# Seventeen mutants of a minibinder against a DUF2947 family protein

The surface this binder covered on its target, a DUF2947 family protein, was made largely of loops, where aspartates, glutamates and serines surrounded a few aromatic rings and a proline. The 92-residue minibinder lay across it, mainly along its first helix.

Target sequence: MMNNQTLIFDEKKYPITWRFNSVDCSLSDEDKYKIIFLIKDESKKLWDSLFSFNNLMEIKENYFLLAEKKDLDFDEDDKSRDFFVQKLQPTELLIFFWGRSNCAIIPSSILIKAWSDFFYPSDDDCIVYLVNKGKIIFSYEETFFYGNILTNKK

Starting binder: MSEVVIDDLSGEFGLSARFDEDGRLLILIRGDILLFSEPVPPSLPLELRIERARKLVAYFRQRARRFEAKGLSVDAFIEYFQKHPLKPDILQ

Folding the sequences together gives this model.
């Protein structure tokens, strides 16, 4: 049942969620309930546990082994979706970051369905961490990069 | 004066992009209705600024198509983004 209430997510608690409350969001209410948002401090702690850099401008070749890059086109949403279909297994969980301060844990099927609701061109430092594979997808200057994150063992 | 970068006024929704005199990128619909603006560093090469503008126009075209697919008008699309800016100050 489509919910006609104004907001499913509390945007004051989770500021990034305004985009999922949008009238044109491609996710159903049922899909939205599968998304687990983290508050700012939890997001930063999780980011710092996974990555040795603070933003995408700091990624260097010793932190990331590129496997594929591709320019995705918002006008060709279905064709662009194939990029995610080929990289993601339907049953895996993902950690989606909008910079260090905004984070959600999502089923991969949700990202495949609605990639263009997650990646806005106005976003900085969007990174998807593939929990069981040690791989990431990130976008930088409208290009999408897929590959292995290289951990700095201590 | 504004520098026109993308003129898609005869396109599906009348979208366009230009840089204003301060170097801000403006995304417009129907020639003069503002949907989005952002600062762009003047040191950024022209090719990259144009590519950024193309991506933003493509984004708004996709969003407008999604409004139409749900039976909503272009006027409803415009009203939505005027009421709900893409980058609210709280999120930035």
């Amino acid at each position: 049942m489509m919910n006609n209430q104004t907001l499913i997510f509390d945007e004051k608690k989770y500021p990034i969620t305004w985009r999922f409350n949008s009238v044109d969001c491609s996710l159903s209410d049922e899909d939205k309930y599968k998304i687990i948002f983290l508050i700012k401090d939890e997001s930063k702690k999780l980011w710092d546990s996974l990555f040795s850099f603070n933003n995408l401008m700091e990624i260097k070749e010793n932190y990331f082994l590129l496997a594929e890059k591709k320019d995705l086109d918002f006008d060709e949403d279905d064709k662009s979706r194939d990029f995610f279909v080929q990289k993601l297994q339907p049953t895996e969980l993902l950690i989606f970051f909008w910079g260090r301060s905004n984070c959600a844990i999502i089923p991969s099927s949700i990202l495949i369905k609605a990639w263009s609701d997650f990646f806005y061109p106005s976003d900085d430092d969007c990174i998807v961490y593939l929990v069981n594979k040690g791989k990431i997808i990130f976008s930088y200057e409208e290009t999408f990069f897929y590959g292995n994150i290289l951990t700095n063992k201590k | 004066m504004s520098e026109v970068v993308i003129d898609d006024l005869s396109g599906e929704f009348g979208l366009s992009a230009r840089f204003d005199e301060d170097g801000r990128l403006l995304i417009l619909i129907r020639g003069d209705i503002l949907l989005f603006s952002e600062p762009v560093p003047p040191s950024l090469p022209l090719e990259l600024r144009i590519e950024r503008a193309r991506k933003l126009v493509a984004y708004f075209r996709q969003r407008a198509r999604r409004f139409e697919a749900k039976g909503l008008s272009v006027d409803a699309f415009i009203e939505y983004f005027q009421k709900h800016p893409l980058k609210p100050d709280i999120l930035q």

All structures and binding effects here were computed with a model, and none was measured. Replacements were made only in the binder, and each mutant was built from and compared with the baseline, the best design up to that point.

## 1. Arginine 61 to tyrosine and leucine 86 to valine

Computed binding went down. On the first helix, Arg61 had formed a salt bridge with target Asp75, while Leu86, in a loop, had rested against target Trp18, Tyr120 and Ser122. The mutant could not be placed reliably, and either the lost charge or the shorter side chain might have been responsible.

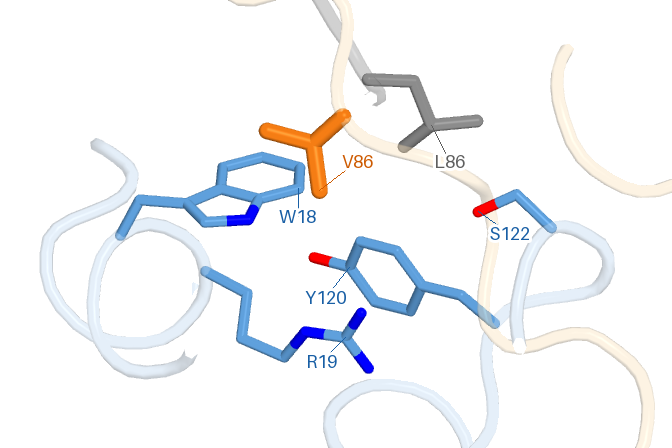
Leucine 86 to valine, overlaid on the baseline pose, with the old side chain gray, the new one orange, and target Trp18, Arg19, Tyr120 and Ser122 blue. These views use one predicted model apiece and draw its polar contacts as dashes; the text goes by what most predictions agree on, which may be fewer bonds.

## 2. Arginine 52 to alanine

This replacement was expected to hurt. From the first helix, Arg52 had paired with target Glu142, touched Pro121 and hydrogen-bonded to that proline's backbone. Alanine has neither the charge nor the reach, which may be why no convincing complex emerged.

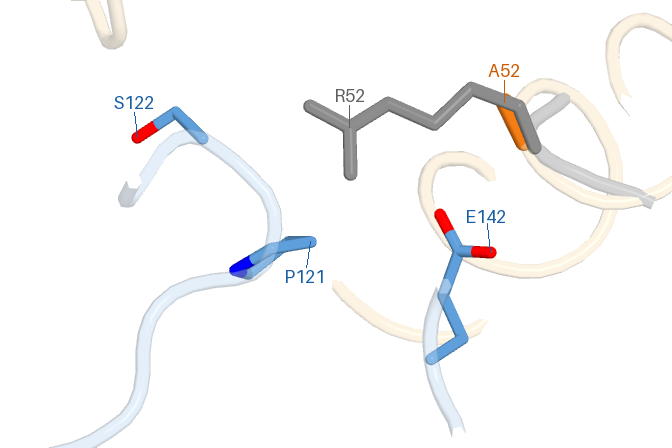
Arginine 52 to alanine in the baseline pose, beside target Pro121, Ser122 and Glu142.

## 3. Leucine 56 to tryptophan

Computed binding went up, and this mutant became the baseline. Leu56, on the first helix, had touched only target Pro121. Tryptophan also reached Tyr120 and hydrogen-bonded to Ser122, suggesting that a broad ring with an NH donor suited this partly polar patch.

The binder shifted, losing a few contacts, including that of its Phe36 with target Ser122. Binder Glu38 gained a hydrogen bond to that serine, and binder Glu51 moved up to target Asp71 and Glu142.

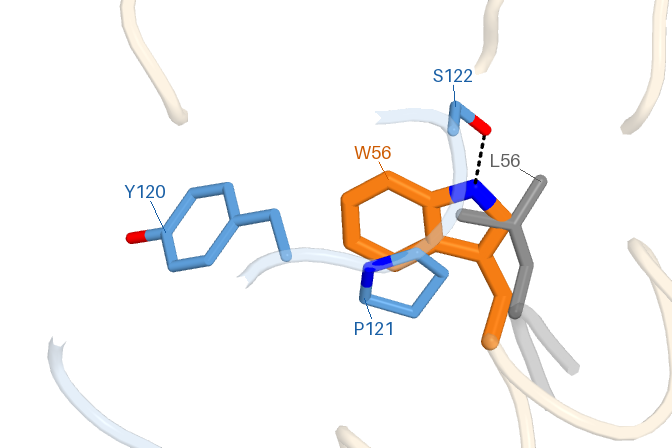
Leucine 56 to tryptophan, with target Tyr120, Pro121 and Ser122.

## 4. Aspartate 89 to serine

By the model, this mutant was far less likely to bind. Asp89 sat in a binder loop with no consistent target contact, and the mutant had no dependable pose, so the contacts did not explain the result.

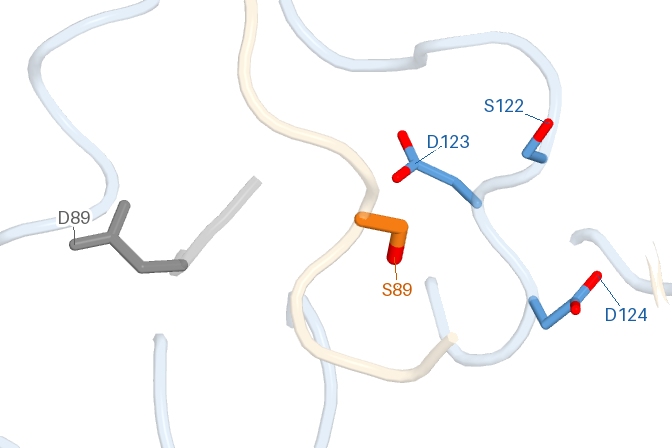
Aspartate 89 to serine in the baseline pose, with target Ser122, Asp123 and Asp124.

## 5. Lysine 87 to phenylalanine

Computed binding fell steeply. The binder's loop residue Lys87 had formed a salt bridge with target Glu11 and leaned on Trp18. Phenylalanine can stack but cannot pair with an acid, and its rigid ring may have fitted poorly. The binder's placement became uncertain.

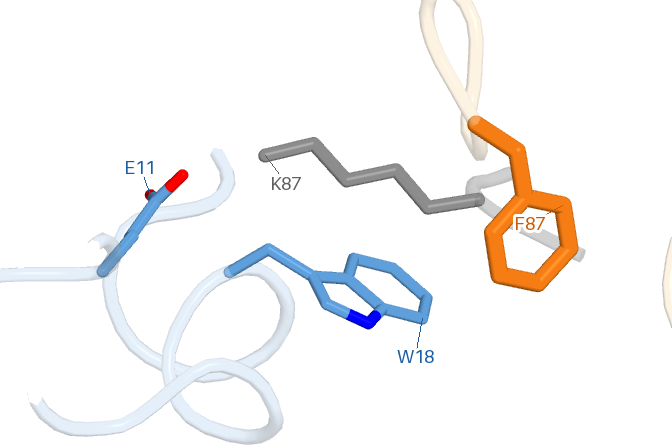
Lysine 87 to phenylalanine, near target Glu11 and Trp18.

## 6. Phenylalanine 67 to lysine

The change was expected to hurt badly. Phe67, on the first helix, had covered target Val23 and Asp24. Lysine might seem a natural partner for the aspartate, but no clear pose was found, hinting that the ring's flat surface mattered more than another charge.

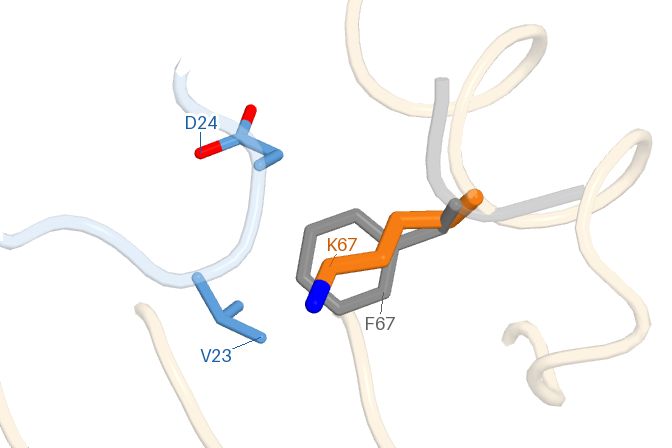
Phenylalanine 67 to lysine in the baseline pose, beside target Val23 and Asp24.

## 7. Arginine 66 to valine

Computed binding dropped sharply. Arg66 had reached from the first helix to form a salt bridge with target Asp117 and hydrogen bonds to Ser116 and the backbone of Asp24. Valine's side chain can do none of this and suits helices poorly, both plausible reasons why the model settled on no arrangement.

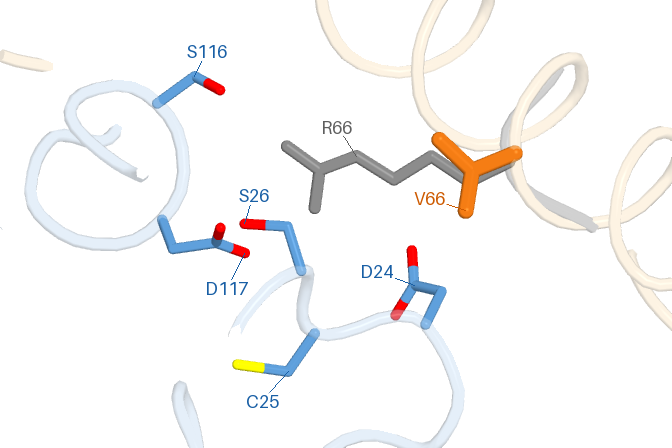
Arginine 66 to valine in the baseline pose, with target residues including Asp24, Ser116 and Asp117.

## 8. Leucine 72 to arginine

The model rated this mutant less likely to bind. The binder's Leu72, in a loop, had no lasting target contact in the baseline. Arginine found a salt bridge with target Glu142, but with the binder in a different pose, and the new pairing apparently did not make up for the rearrangement.

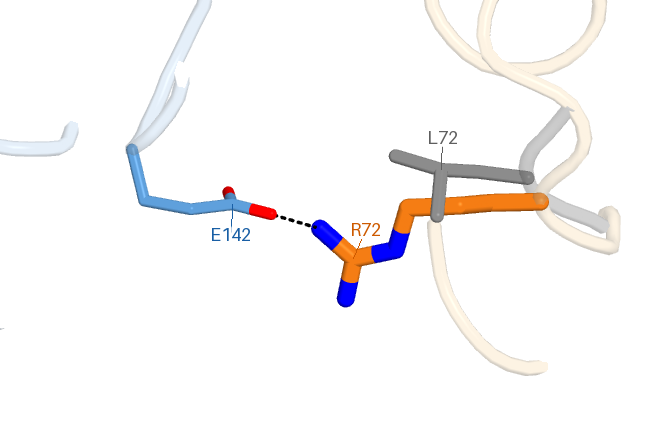
Leucine 72 to arginine near target Glu142, with the old binder overlaid on the new pose.

## 9. Leucine 72 to tryptophan

Here computed binding went far down. No trustworthy pose remained, and there was no regular contact whose loss could explain it. Since both larger residues did worse than leucine, this loop position may have had little spare room.

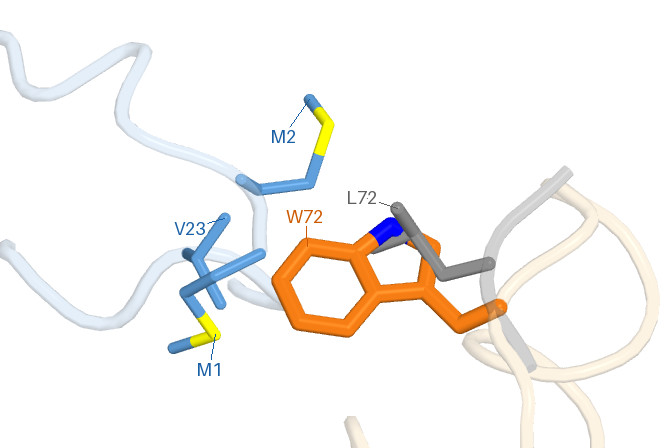
Leucine 72 to tryptophan in the baseline pose, with target Met1, Met2 and Val23.

## 10. Glutamate 51 to lysine

This replacement was expected to help greatly, and it joined Trp56 in the baseline. Glu51 had held a negative charge on the first helix close to target Asp71. Lysine formed a salt bridge with that aspartate, stayed against Glu142 and added a hydrogen bond to Thr143. Turning repulsion into attraction probably drove the gain, which came even though binder Lys87 lost its contacts with target Glu11 and Trp18.

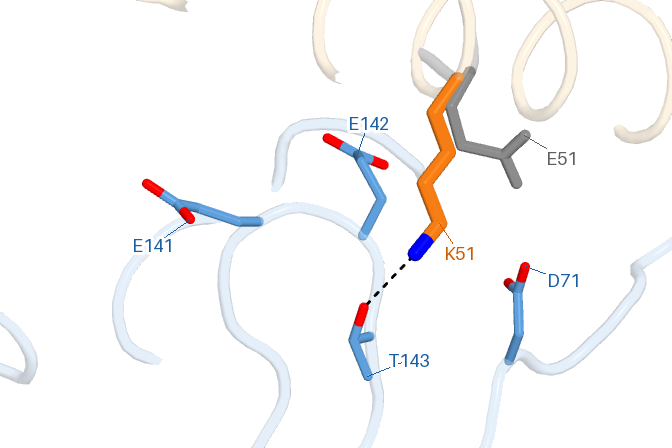
Glutamate 51 to lysine, among target Asp71, Glu141, Glu142 and Thr143.

## 11. Lysine 51 to glycine and arginine 66 to methionine

Together these sent computed binding sharply down. Glycine kept none of Lys51's contacts. Methionine lay against target Asp24, Asp117 and Tyr120, but without arginine's salt bridge or hydrogen bonds. The binder also shifted, and its Glu38 and Arg52 lost their hydrogen bonds to target Ser122. Each replacement's share of the loss was unclear.

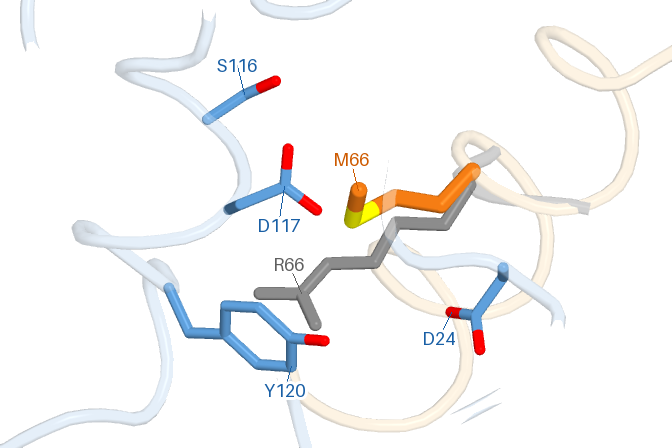
Arginine 66 to methionine near target Asp24, Ser116, Asp117 and Tyr120, with the old binder overlaid on the new pose.

## 12. Leucine 48 to glutamate and tyrosine 80 to isoleucine

This mutant was much less likely to bind, by the model, and had no well-defined pose. Leu48, on the first helix, had touched target Glu141, so glutamate there risked repulsion. Tyr80, on the second helix, had rested on target Ser22 and Val23 and hydrogen-bonded to the valine's backbone, which isoleucine's side chain cannot do. Either change could have mattered.

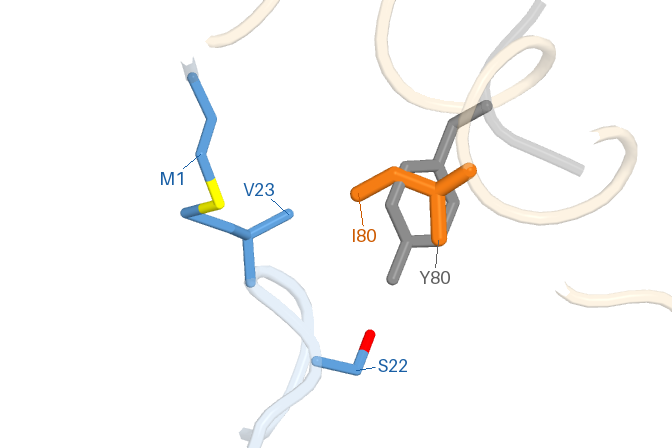
Tyrosine 80 to isoleucine, with target Met1, Ser22 and Val23.

## 13. Arginine 63 to glutamine

A large fall in computed binding followed. On the first helix, Arg63 had bridged target Asp24 and Asp117 and hydrogen-bonded to the backbone of Ser116. Shorter, neutral glutamine presumably could not hold both acids, and the complex was no longer predicted with confidence.

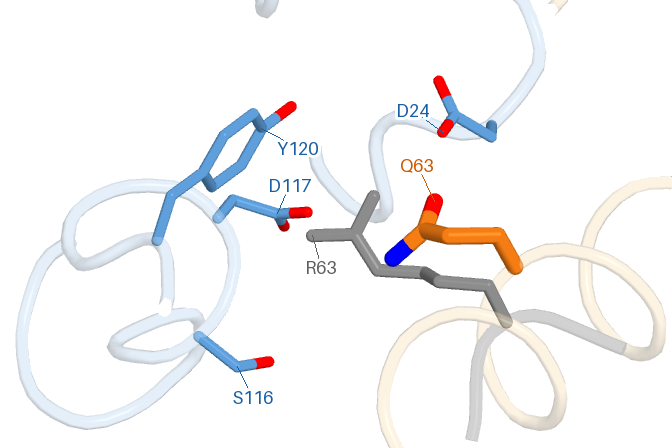
Arginine 63 to glutamine, facing target Asp24, Ser116, Asp117 and Tyr120.

## 14. Arginine 52 to histidine

Histidine was expected to hurt. It still touched target Ser122 but lost arginine's hydrogen bond to it, and the salt bridge with target Glu142 gave way to a hydrogen bond. Alongside the alanine result, this suggested that the position needed length and positive charge.

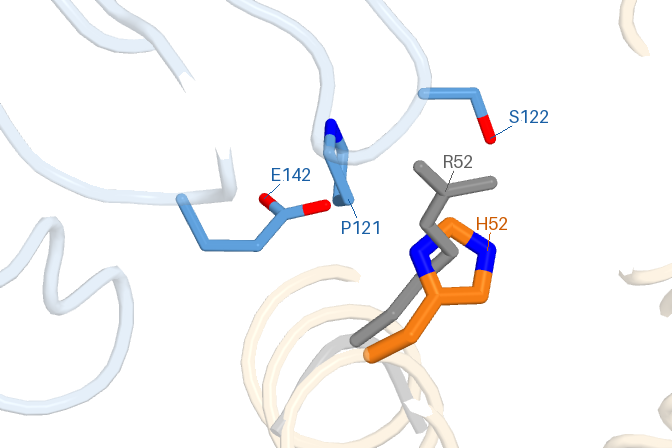
Arginine 52 to histidine, beside target Pro121, Ser122 and Glu142.

## 15. Tyrosine 59 to methionine and leucine 86 to methionine

The pair made binding more likely, by the model, and both replacements entered the baseline. On the first helix, Met59 kept tyrosine's contacts with target Phe74, Tyr120 and Pro121, minus a hydrogen bond to Tyr120. In the loop, Met86 touched target Trp18 and Tyr120, as leucine had.

The new contacts appeared elsewhere: binder Tyr80, Phe81 and Lys87 met target Met2, Asp24 and Trp18, respectively. Flexible methionines may have let the surfaces settle together, though neither was tested alone.

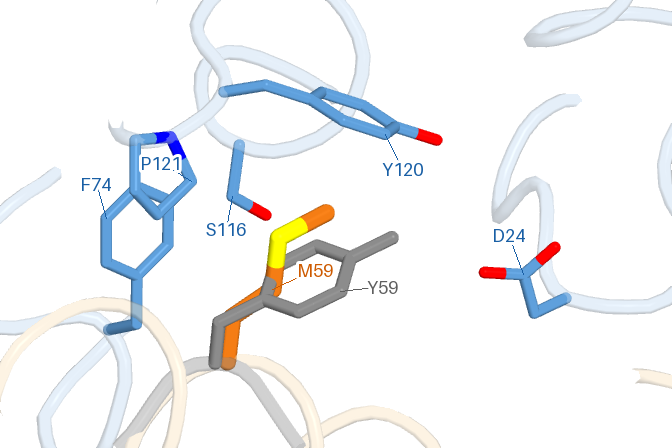
Tyrosine 59 to methionine, with target residues including Phe74, Tyr120 and Pro121.

## 16. Arginine 61 to tyrosine and leucine 91 to glutamate

Computed binding was essentially unchanged, so the baseline stayed. Tyr61 still touched target Asp75, but the salt bridges to it from binder positions 61 and 65 disappeared. In the loop, Leu91 had rested on target Ile16, whereas glutamate only grazed Asn102. New contacts from binder Ala58 and Gln62 to target Asp75 and Phe74 may have compensated. The result hinted that valine 86 had been the first mutant's problem, although the backgrounds differed.

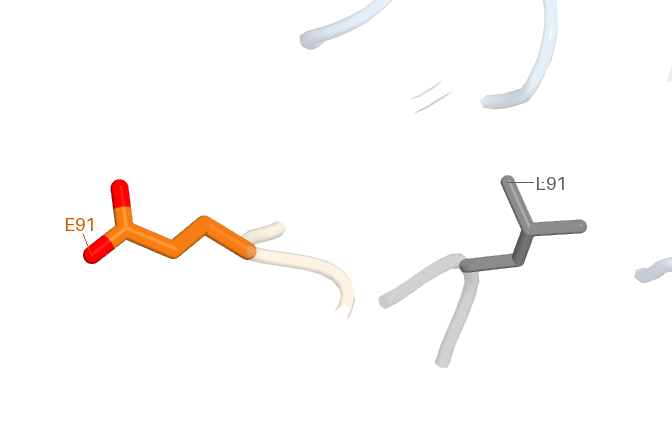
Leucine 91 to glutamate, with the old binder overlaid on the new pose and no target residue close enough to draw.

## 17. Glutamate 38 to threonine and arginine 66 to histidine

These replacements were expected to hurt severely, and the model could not place the binder reliably. Glu38, on the fourth strand, had hydrogen-bonded to target Ser122. Arg66 had paired with target Asp77 and Asp117 and bonded to Ser116 and the backbone of Asp24. Both new side chains probably fell short of those partners, but their effects could not be separated.

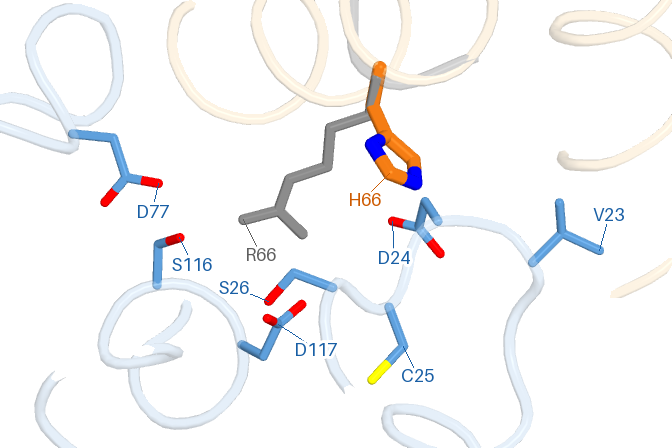
Arginine 66 to histidine in the baseline pose, with target residues including Asp24, Asp77, Ser116 and Asp117.

## What this target wants from a binder

The best design was mutant 15, which carried glutamate 51 to lysine, leucine 56 to tryptophan, tyrosine 59 to methionine and leucine 86 to methionine. Its computed binding was far above that of the start, and its interface was predicted with confidence.

Final binder: MSEVVIDDLSGEFGLSARFDEDGRLLILIRGDILLFSEPVPPSLPLELRIKRARKWVAMFRQRARRFEAKGLSVDAFIEYFQKHPMKPDILQ

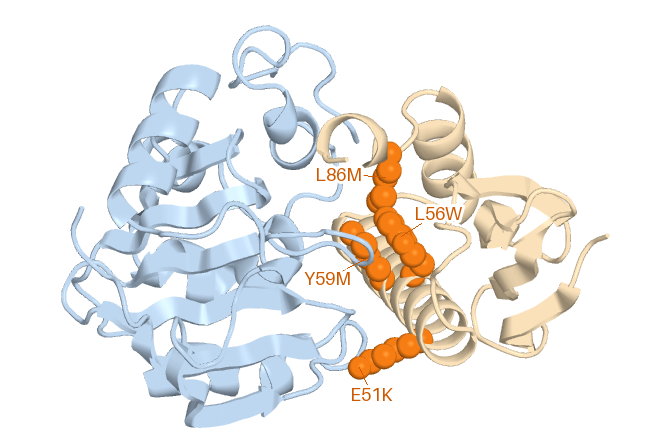
The final complex, with the target pale blue, the binder pale orange and the side chains that differ from the start as orange spheres.

The predictions favored long, positive side chains along the binder's first helix, facing the target's acids: Lys51 for Asp71, Arg52 for Glu142, Arg63 for Asp24 and Asp117, and Arg66 for Asp77 and Asp117. Salt bridges did not all count equally, since those to target Asp75 were lost in one double mutant at no net predicted cost.

Among these charges, the model preferred sizeable nonpolar surfaces. Binder Trp56 suited the target's stretch from Tyr120 to Ser122, and binder Phe67 suited target Val23 and Asp24. Methionines at 59 and 86, taken together, did well against the target's aromatic rings.

The predictions argued against shortening or neutralizing the arginines at binder positions 52, 63 and 66, placing an acid at 51, or trading the ring at 67 for lysine. They also favored leaving Leu72, Lys87 and Asp89 alone in the binder's loops, where even a residue with no regular target contact could be costly to replace.